Substitutions at the interface between an antibody and a pyridoxamine 5'-phosphate oxidase family protein

A lone tryptophan marked the site on the target, a pyridoxamine 5'-phosphate oxidase family protein from Actinophytocola sp. The site also included a glutamate-rich helix and two proline-bearing loops. The structures and the direction of every change in binding were computed predictions, never checked by experiment.

Target sequence: MTETQPRRLGPEERAEALRLLGSVPYGRIVFTERALPAISPVSHIVDRGDVIVRVYAESAVLRAIGQIVAYEADHVDENATVDWSVVVIGVAEKEERAEEIARYDPLLTPALAPGTTHLIRIRPEVVTAQLSTTR

Starting antibody Fv: VH: EVQLVESGGGLVQPDGSLRLSCAVSGYIYFNYYLINWIRQTPGKGLEWVASVYYDGDTNYNPSVKGRITISRDGSKNTFYLQMNSLRAEDTAVYYCAKPPIGGGTGGLGVWGQGTLVTVSS VL: DIQLTQSPSSLSASVGDRVTITCRASKSVDSPLFKYLNWYQQKPGRAPKLLIYAASKLQSGVPSRFSGSGSGTHFTLTISSLQPEDFATYYCQQSRIFPWTFGQGTKVEIK

Predicted complex (target, then binder):
């Protein structure tokens, strides 16, 4: 049983990895807060290759806007083995276009507190993946 | 927990039309990531017909392209297979099916019970 | 299109036997990330049930007597010790390239 190391992906592999990322409903965003790494679990979707995340207005995750961030999601099987892990690196941007917000709202986990959420878009610059291989 | 229920099958004449439905229950938000229609002829193999991703991207088997359309009711967790210009070879049990959460390799872990379509000759 | 051919088309076996079913693809179903080969069990009057995904990964709730192996164009499903509930038809399926395709099936019958 062999496990691959994380590596940067070419265009075709990136499409595969982004489909994996979209196949789970949440991940973790990694950003910088006061010169230290900060990690937050968030709900996401993948739309046309971009990662879309909902955050609450009081969330520390809003401080990630304008930063280069990492976004990670994975799937673990029933034997506690990581089937796959995908990391996307890109700039976190606030989504402010009303048409896009309306498109994404029904696709994301419903907000627990109405009227106080924002959407963040991450366009992947680098995509890496780690896979469990079994022979 | 997640259930798929097909409906809308029945007897139809050649060149007729029929719309099949696939109702998705359970975790409404994520349960429609990728919905597929698979058909099976009596005593024969399985054939993939069409799929739709949650972002609206669709794929069709060339054998049905131009006659069959997959769509989603945006206000409901219901998916449709619109079938037009039906032929005898379209007679089959039609299933809707989806991969499980994290199943990005297309293995279909959740299936409905199927609905029979019969195109009379 | 990728055609899948299973062998044998049918077999007879006894409870406790080791059973091996082969699936051959006309083109590789491997990508750099995954082996896009899945295995299903189907009993009469029921929908298929996923057993193995990504060539060798056991689906949740599937007994460990089922295993899958292979790469490229050659894949196998193995049942290490056949049980009474395992008499069914088995299908391989590729999800590498649309249209997705299934093998013709292998019927496993009680001897």
């Amino acid at each position: 049983m062999t496990e691959t190391q994380p590596r940067r992906l070419g265009p075709e592999e990136r499409a595969e990895a982004l489909r994996l990322l979209g196949s789970v409903p949440y991940g973790r965003i990694v950003f910088t807060e006061r010169a230290l790494p900060a990690i937050s679990p968030v709900s996401h979707i993948v739309d046309r290759g971009d990662v879309i995340v909902r955050v609450y207005a009081e969330s520390a995750v809003l401080r990630a806007i304008g930063q280069i961030v990492a976004y990670e999601a994975d799937h673990v099987d029933e034997n506690a083995t990581v089937d796959w892990s995908v990391v996307v690196i890109g700039v976190a941007e606030k989504e402010e276009r009303a048409e896009e917000i309306a498109r994404y709202d029904p696709l994301l986990t419903p907000a627990l507190a109405p009227g106080t959420t924002h959407l963040i878009r991450i366009r992947p610059e680098v995509v890496t993946a780690q896979l469990s291989t079994t022979r | 927990e997640v259930q798929l229920v097909e409906s809308g099958g029945g007897l139809v004449q050649p060149d007729g039309s029929l719309r099949l439905s696939c109702a998705v229950s359970g975790y409404i938000y994520f349960n429609y990531y990728l919905i597929n229609w698979i058909r099976q002829t009596p005593g024969k193999g399985l054939e993939w017909v069409a799929s739709v991703y949650y972002d609206g991207d669709t794929n069709y088997n060339p054998s049905v392209k131009g006659r069959i359309t997959i769509s989603r009711d945006g206000s409901k967790n219901t998916f449709y297979l619109q079938m037009n210009s039906l032929r005898a070879e379209d007679t089959a049990v039609y299933y809707c099916a989806k991969p499980p959460i994290g199943g990005g390799t297309g293995g279909l872990g959740v299936w409905g019970q199927g609905t029979l379509v019969t195109v009379s000759s | 299109d990728i055609q899948l051919t299973q062998s044998p088309s049918s077999l007879s076996a006894s409870v406790g036997d080791r059973v091996t079913i082969t699936c051959r693809a006309s083109k590789s179903v491997d990508s750099p990330l995954f082996k896009y080969l899945n295995w299903y069990q189907q009993k009469p009057g029921r929908a298929p049930k996923l057993l193995i995904y990504a060539a060798s990964k056991l689906q949740s709730g599937v007994p460990s007597r089922f295993s899958g192996s292979g790469s490229g164009t050659h894949f196998t499903l193995t049942i290490s010790s056949l049980q009474p509930e395992d008499f069914a038809t088995y299908y391989c399926q590729q999800s590498r390239i649309f249209p997705w395709t299934f093998g013709q099936g292998t019927k496993v019958e009680i001897k």

Numbering was sequential along each chain. Each design was made from, and compared with, the best so far, termed the parent.

(1) Light-chain Y53K and S56A replaced a framework tyrosine hydrogen-bonded to target Asp83 and a CDR-L2 serine that grazed target Thr134. The pair was predicted to be tolerated, and the parent was kept. The lysine found no lasting partner, suggesting that the hydrogen bond was dispensable.

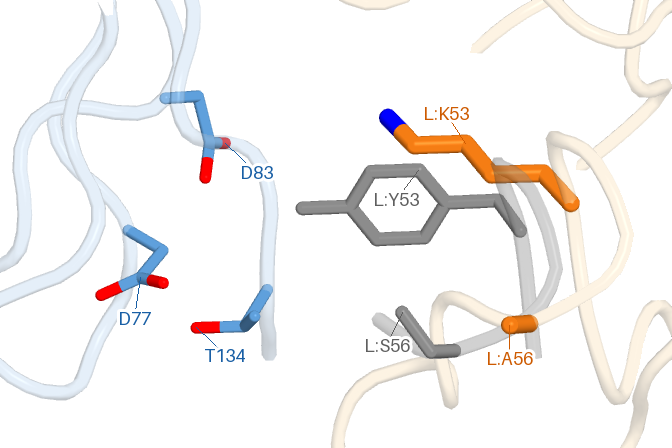
Light-chain Y53K and S56A near target Asp77, Asp83 and Thr134, with old side chains gray, new ones orange and target residues blue. Only one of the repeated predictions is pictured each time, with dashes for its possible hydrogen bonds; the text counts only contacts that most of the models share.

(2) Heavy-chain Y54Q altered a CDR-H2 contact with target Ile45 and Val46, while light-chain L33Y replaced a CDR-L1 leucine against target Glu16, Ala17 and Leu131. The modelled interface was comparable, so the parent remained. Glutamine lost the hydrogen bond to the Val46 backbone but kept Ile45, and tyrosine still covered Glu16 and Leu131, perhaps preserving enough packing.

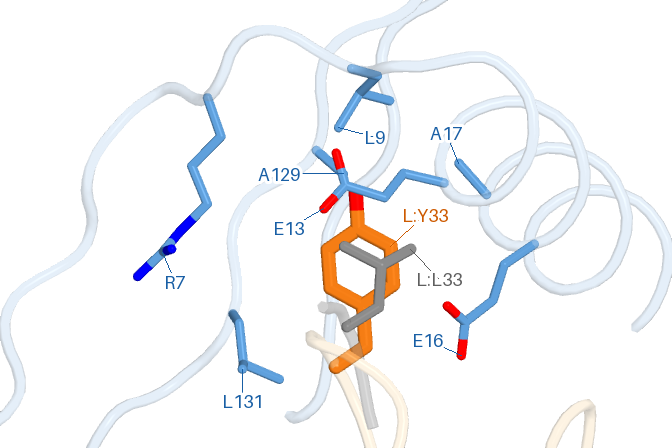
Light-chain L33Y with target Glu13, Glu16, Ala17 and Leu131.

(3) Heavy-chain F30L removed a CDR-H1 ring lying on target Ser23, Val24 and Pro25, and heavy-chain I101T altered a CDR-H3 contact with Val24. They were predicted to be tolerated but were not adopted. Threonine still met Val24, whereas leucine made no stable contact, implying that the ring contributed little here.

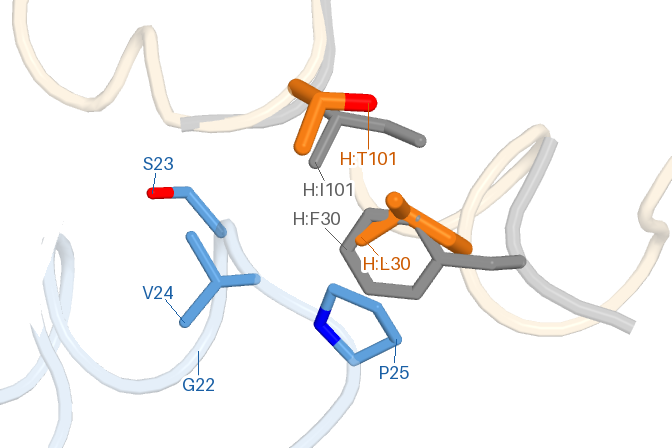
Heavy-chain F30L and I101T with target Ser23, Val24 and Pro25.

(4) Heavy-chain G103S changed a glycine skimming target Ser23, and light-chain S31G removed a hydrogen bond to target Glu16. The modelled interface held steady, and the parent stayed. The backbone of light-chain Phe34 now bonded to Glu16, possibly compensating.

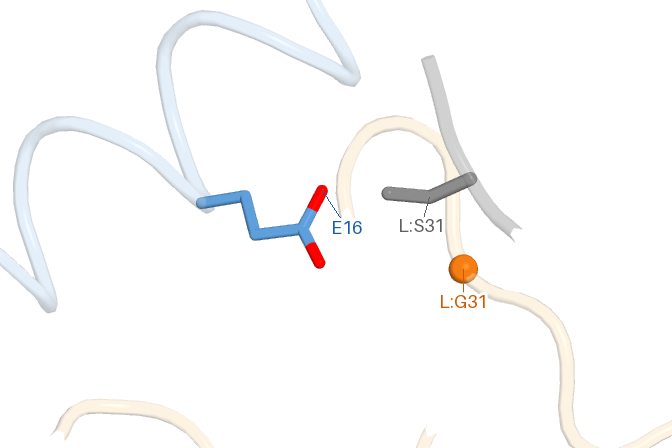
Light-chain S31G beside target Glu16.

(5) Light-chain S31D and P32N replaced the same serine and a proline resting on target Glu13. The combination was predicted to be severely damaging and was discarded. No reliable binding arrangement emerged. Aspartate may have been repelled by the acidic helix, although neither substitution was tested alone.

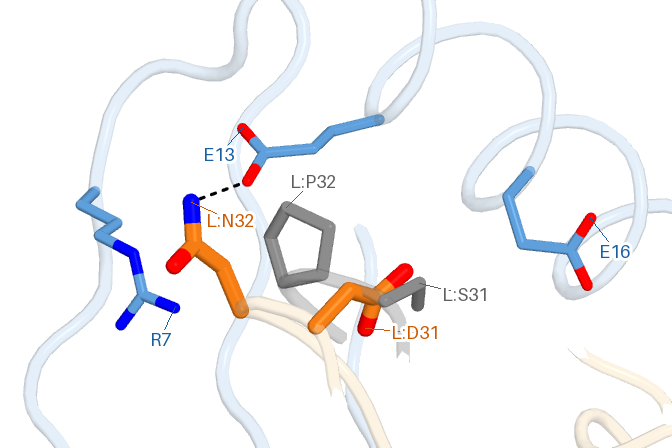
Light-chain S31D and P32N near target Glu13 and Glu16.

(6) Heavy-chain Y53D replaced a tyrosine brushing target Arg19, and heavy-chain G102R a glycine whose backbone hydrogen-bonded to target Ser23 and Trp84. The modelled interface deteriorated sharply, and both were rejected. The antibody could not be placed with confidence, perhaps because arginine obstructed the close approach of CDR-H3.

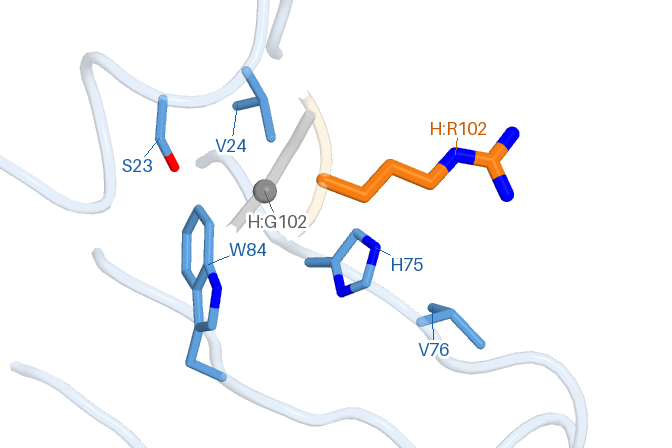
Heavy-chain G102R, superimposed on the parent's pose, with target Ser23, His75 and Trp84.

(7) Light-chain L33M and F34Y changed neighbours that shared target Leu131, the phenylalanine also touching target Leu20. Predicted to be tolerated, they did not displace the parent. Tyrosine lacked a consistent contact, but methionine kept the leucine's partners and added target Glu13, which may have sufficed.

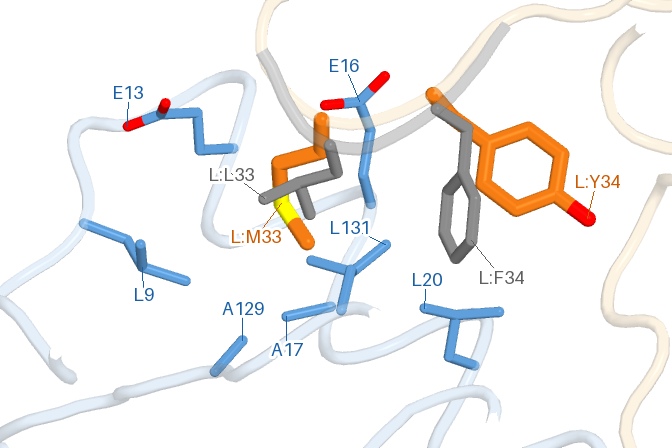
Light-chain L33M and F34Y with target Glu16, Leu20 and Leu131.

(8) Heavy-chain Y29R replaced a tyrosine against target Thr109, alongside light-chain S56D at the fringe of target Thr134. The modelled interface neither improved nor deteriorated, and the parent was retained. Arginine hydrogen-bonded to Thr109, plausibly offsetting the lost packing, while aspartate stayed peripheral.

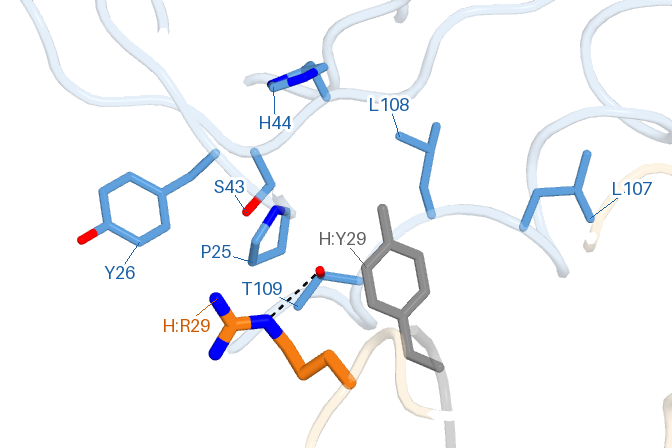
Heavy-chain Y29R near target Pro25 and Thr109.

(9) Heavy-chain Y29F removed that tyrosine's hydroxyl, and light-chain L33H replaced the leucine spanning target Glu16, Ala17 and Leu131. This design was predicted to be damaging and was dropped. The antibody shifted, with phenylalanine on target Pro25 and histidine retaining only Leu131. The more polar histidine may have packed poorly against the helix.

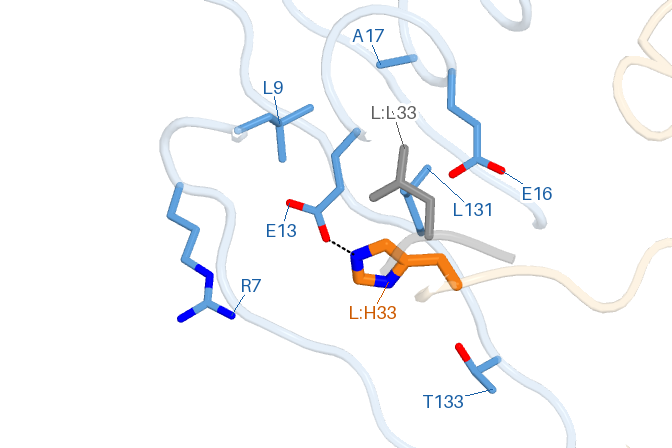
Light-chain L33H with target Glu16, Ala17 and Leu131.

(10) Light-chain P32A and F34I replaced the proline on target Glu13 and the phenylalanine on target Leu20 and Leu131. The modelled interface improved, and this design became the parent. Alanine kept Glu13, and isoleucine lay against target Glu16. These contacts did not clearly explain the gain, nor could either substitution be credited alone.

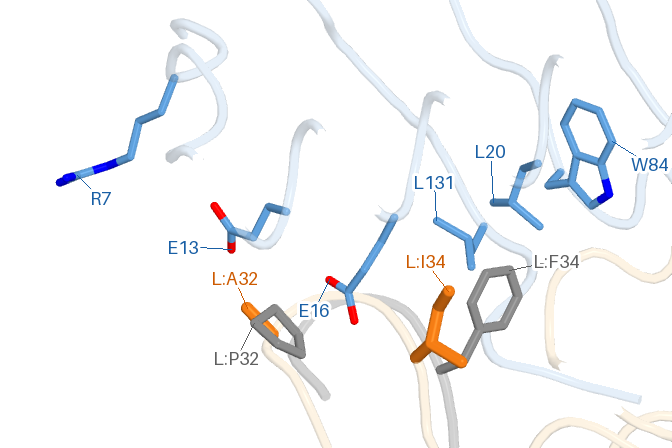
Light-chain P32A and F34I with target Glu13, Glu16, Leu20 and Leu131.

(11) Heavy-chain G102D changed the glycine bonded to target Ser23 and Trp84, while light-chain R96K replaced a CDR-L3 arginine salt-bridged to target Glu12 and Glu16. The pair was predicted to be highly damaging and was not kept. In a shifted pose, aspartate met target His75, and both the backbone bonds and the salt bridges vanished. Either loss could have been responsible.

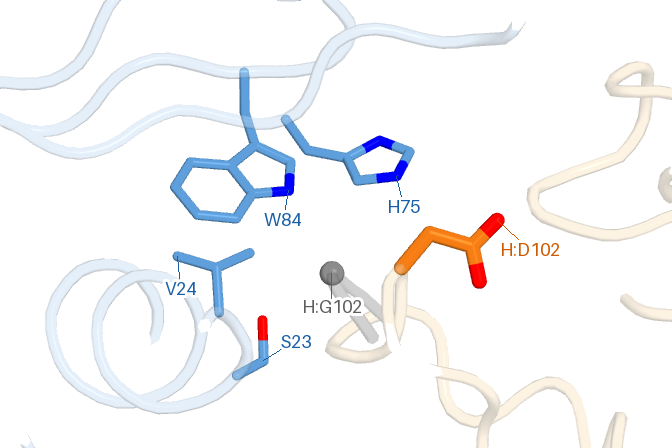
Heavy-chain G102D with target Ser23, His75 and Trp84.

(12) Heavy-chain Y29F, at a tyrosine now on target Thr109 and Pro110, accompanied heavy-chain G104P, at a glycine grazing target Arg19, Leu20 and Ser23. The design was predicted to be tolerated, leaving the parent in place. Phenylalanine moved to target Val24 and Pro25, apparently a fair exchange, and proline remained marginal. This pointed to light-chain L33H as the likelier liability in design 9.

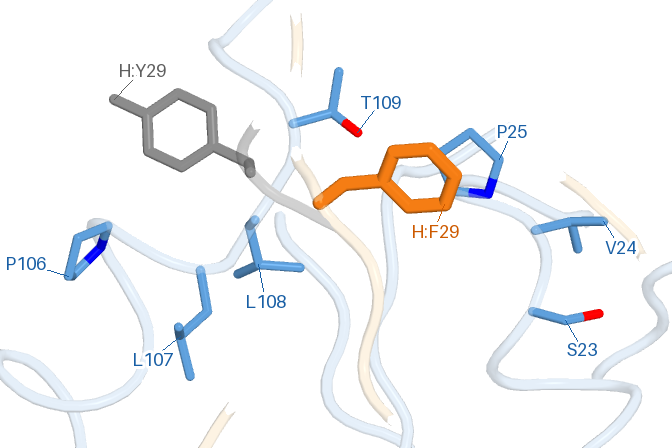
Heavy-chain Y29F with target Val24, Pro25 and Thr109.

(13) Heavy-chain F30I replaced the ring on target Pro25, and light-chain L33K the leucine now against target Leu9, Glu13, Glu16 and Leu131. The modelled interface deteriorated greatly, so the parent stood. No dependable pose was found. Despite the nearby glutamates, a charge may have been costly beside the target's leucines.

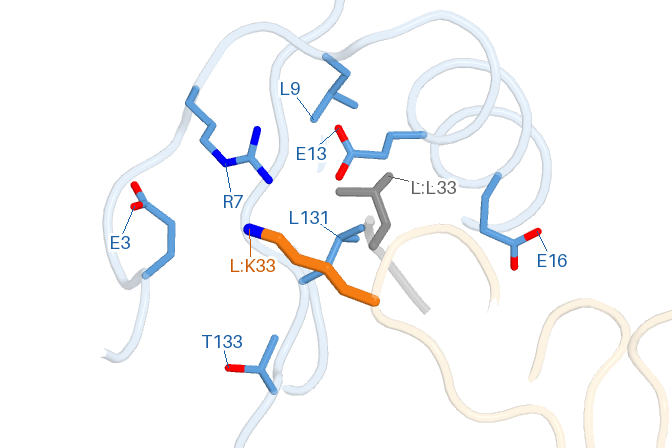
Light-chain L33K with target Leu9, Glu13, Glu16 and Leu131.

(14) Light-chain L33K recurred with heavy-chain Y33G, which removed a ring lying on target Ser23. This pair was also predicted to be severely damaging and was rejected. The pose was again uncertain. The repetition implicated lysine, although both accompanying substitutions also removed aromatic contacts.

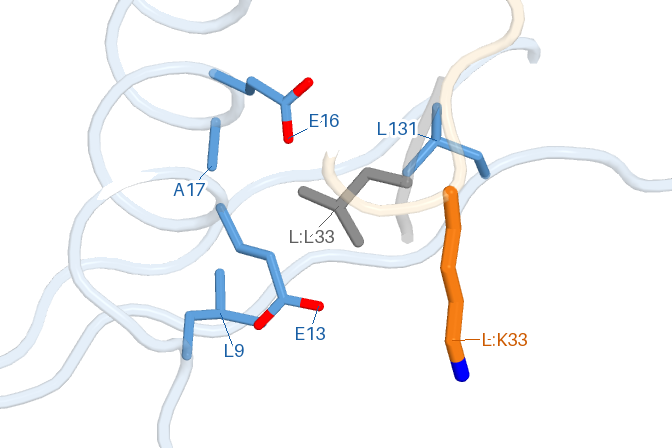
Light-chain L33K, overlaid on the parent's pose, with target Leu9, Glu16 and Leu131.

(15) Heavy-chain Y32N replaced a CDR-H1 tyrosine without a stable target partner, and light-chain S31G again removed the serine bonded to target Glu16. Together they were predicted to be advantageous and were carried forward. Asparagine settled against target Gly22, heavy-chain Tyr54 gained a hydrogen bond to target Asp47, and the light-chain Ala32 backbone bonded to Glu16. Since design 4 had carried S31G without benefit, asparagine seemed the likelier contributor, though the backgrounds differed.

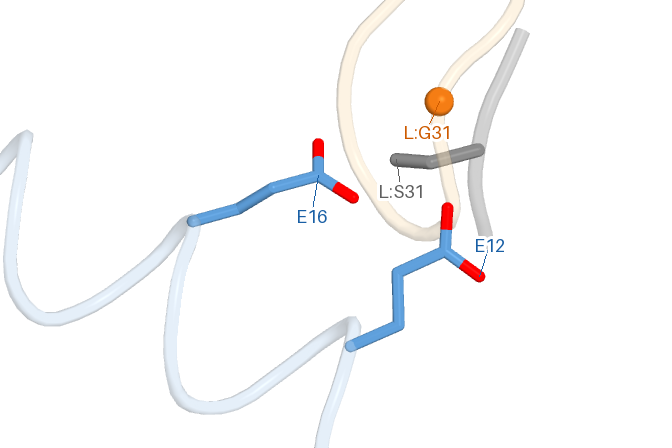
Light-chain S31G beside target Glu12 and Glu16.

(16) Heavy-chain N31Y replaced an asparagine touching target Pro25 and Ile45 and bonded to the target His44 backbone. Heavy-chain Y54N removed a tyrosine that hydrogen-bonded to target Val46 and Asp47 and rested on target Leu107. The modelled interface improved, giving a new parent. The new tyrosine covered target Ser23, Val24 and Pro25, the new asparagine made only glancing contact, and heavy-chain Phe30 gained target Leu108, Thr109 and Pro110. Broader packing may have outweighed the lost hydrogen bonds.

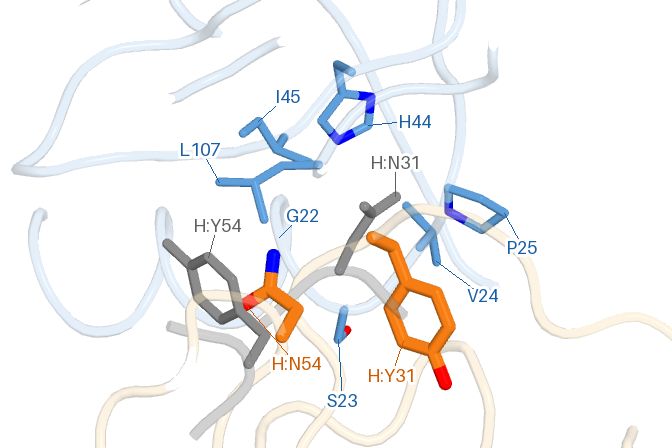
Heavy-chain N31Y and Y54N with target Ser23, Val24, Pro25, Ile45 and Leu107.

(17) Heavy-chain I28T changed a residue with no persistent target contact, while heavy-chain F30Y added a hydroxyl to the ring lying along target Leu107 to Pro110. The modelled interface deteriorated, and neither was adopted. Threonine remained unengaged, tyrosine lost Leu107 and Pro110, and heavy-chain Asp55 lost its salt bridge to target Arg103. The hydroxyl may have suited this largely apolar patch poorly.

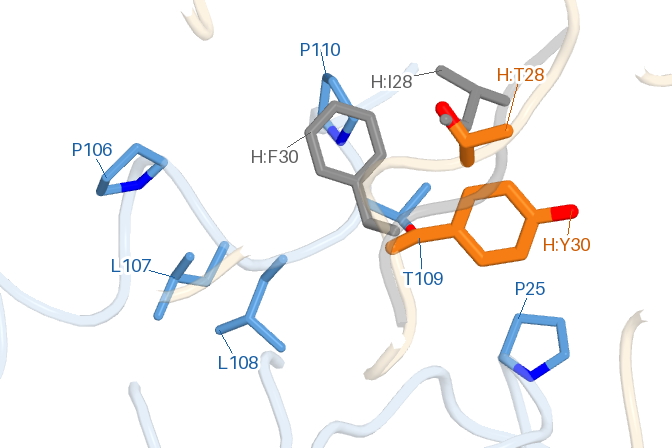
Heavy-chain I28T and F30Y with target Leu107, Leu108, Thr109 and Pro110.

Design 16 was the best overall, with a modelled interface greatly improved over the start. It carried heavy-chain N31Y, Y32N and Y54N and light-chain S31G, P32A and F34I.

Final sequence: VH: EVQLVESGGGLVQPDGSLRLSCAVSGYIYFYNYLINWIRQTPGKGLEWVASVYNDGDTNYNPSVKGRITISRDGSKNTFYLQMNSLRAEDTAVYYCAKPPIGGGTGGLGVWGQGTLVTVSS VL: DIQLTQSPSSLSASVGDRVTITCRASKSVDGALIKYLNWYQQKPGRAPKLLIYAASKLQSGVPSRFSGSGSGTHFTLTISSLQPEDFATYYCQQSRIFPWTFGQGTKVEIK

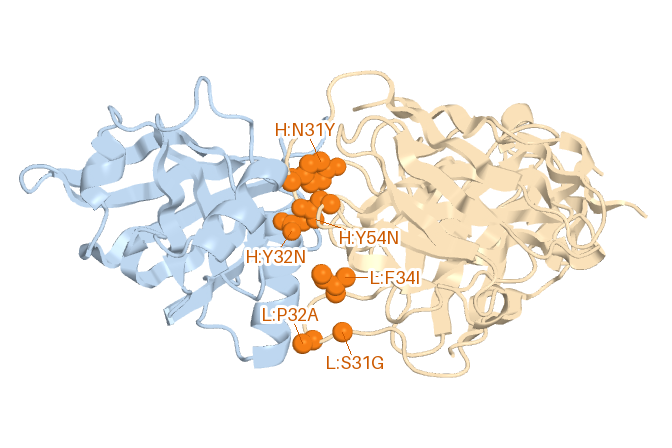
The final complex, with the target pale blue, the antibody pale orange and side chains that differ from the start as orange spheres.

On the heavy chain, the predictions favored aromatic packing against the target's loops, with Phe30 on target Leu107 to Pro110 and Tyr31 on target Ser23 to Pro25. They also favored small residues able to hydrogen-bond at close range: heavy-chain Asn32 to the backbone of target Gly22 and Val46, and heavy-chain Gly102 to target Ser23 and Trp84.

On the light chain, the predictions favored small Gly31 and Ala32 followed by hydrophobic Leu33 and Ile34. This loop offered backbone hydrogen bonds to target Glu16, which light-chain Tyr36 also engaged, while covering target Leu20 and Leu131. Although substitutions were only ever tested in pairs, the predictions argued against charged side chains at heavy-chain 102, lysine or histidine at light-chain 33, aspartate at light-chain 31 facing the acidic helix, and a hydroxyl on heavy-chain Phe30.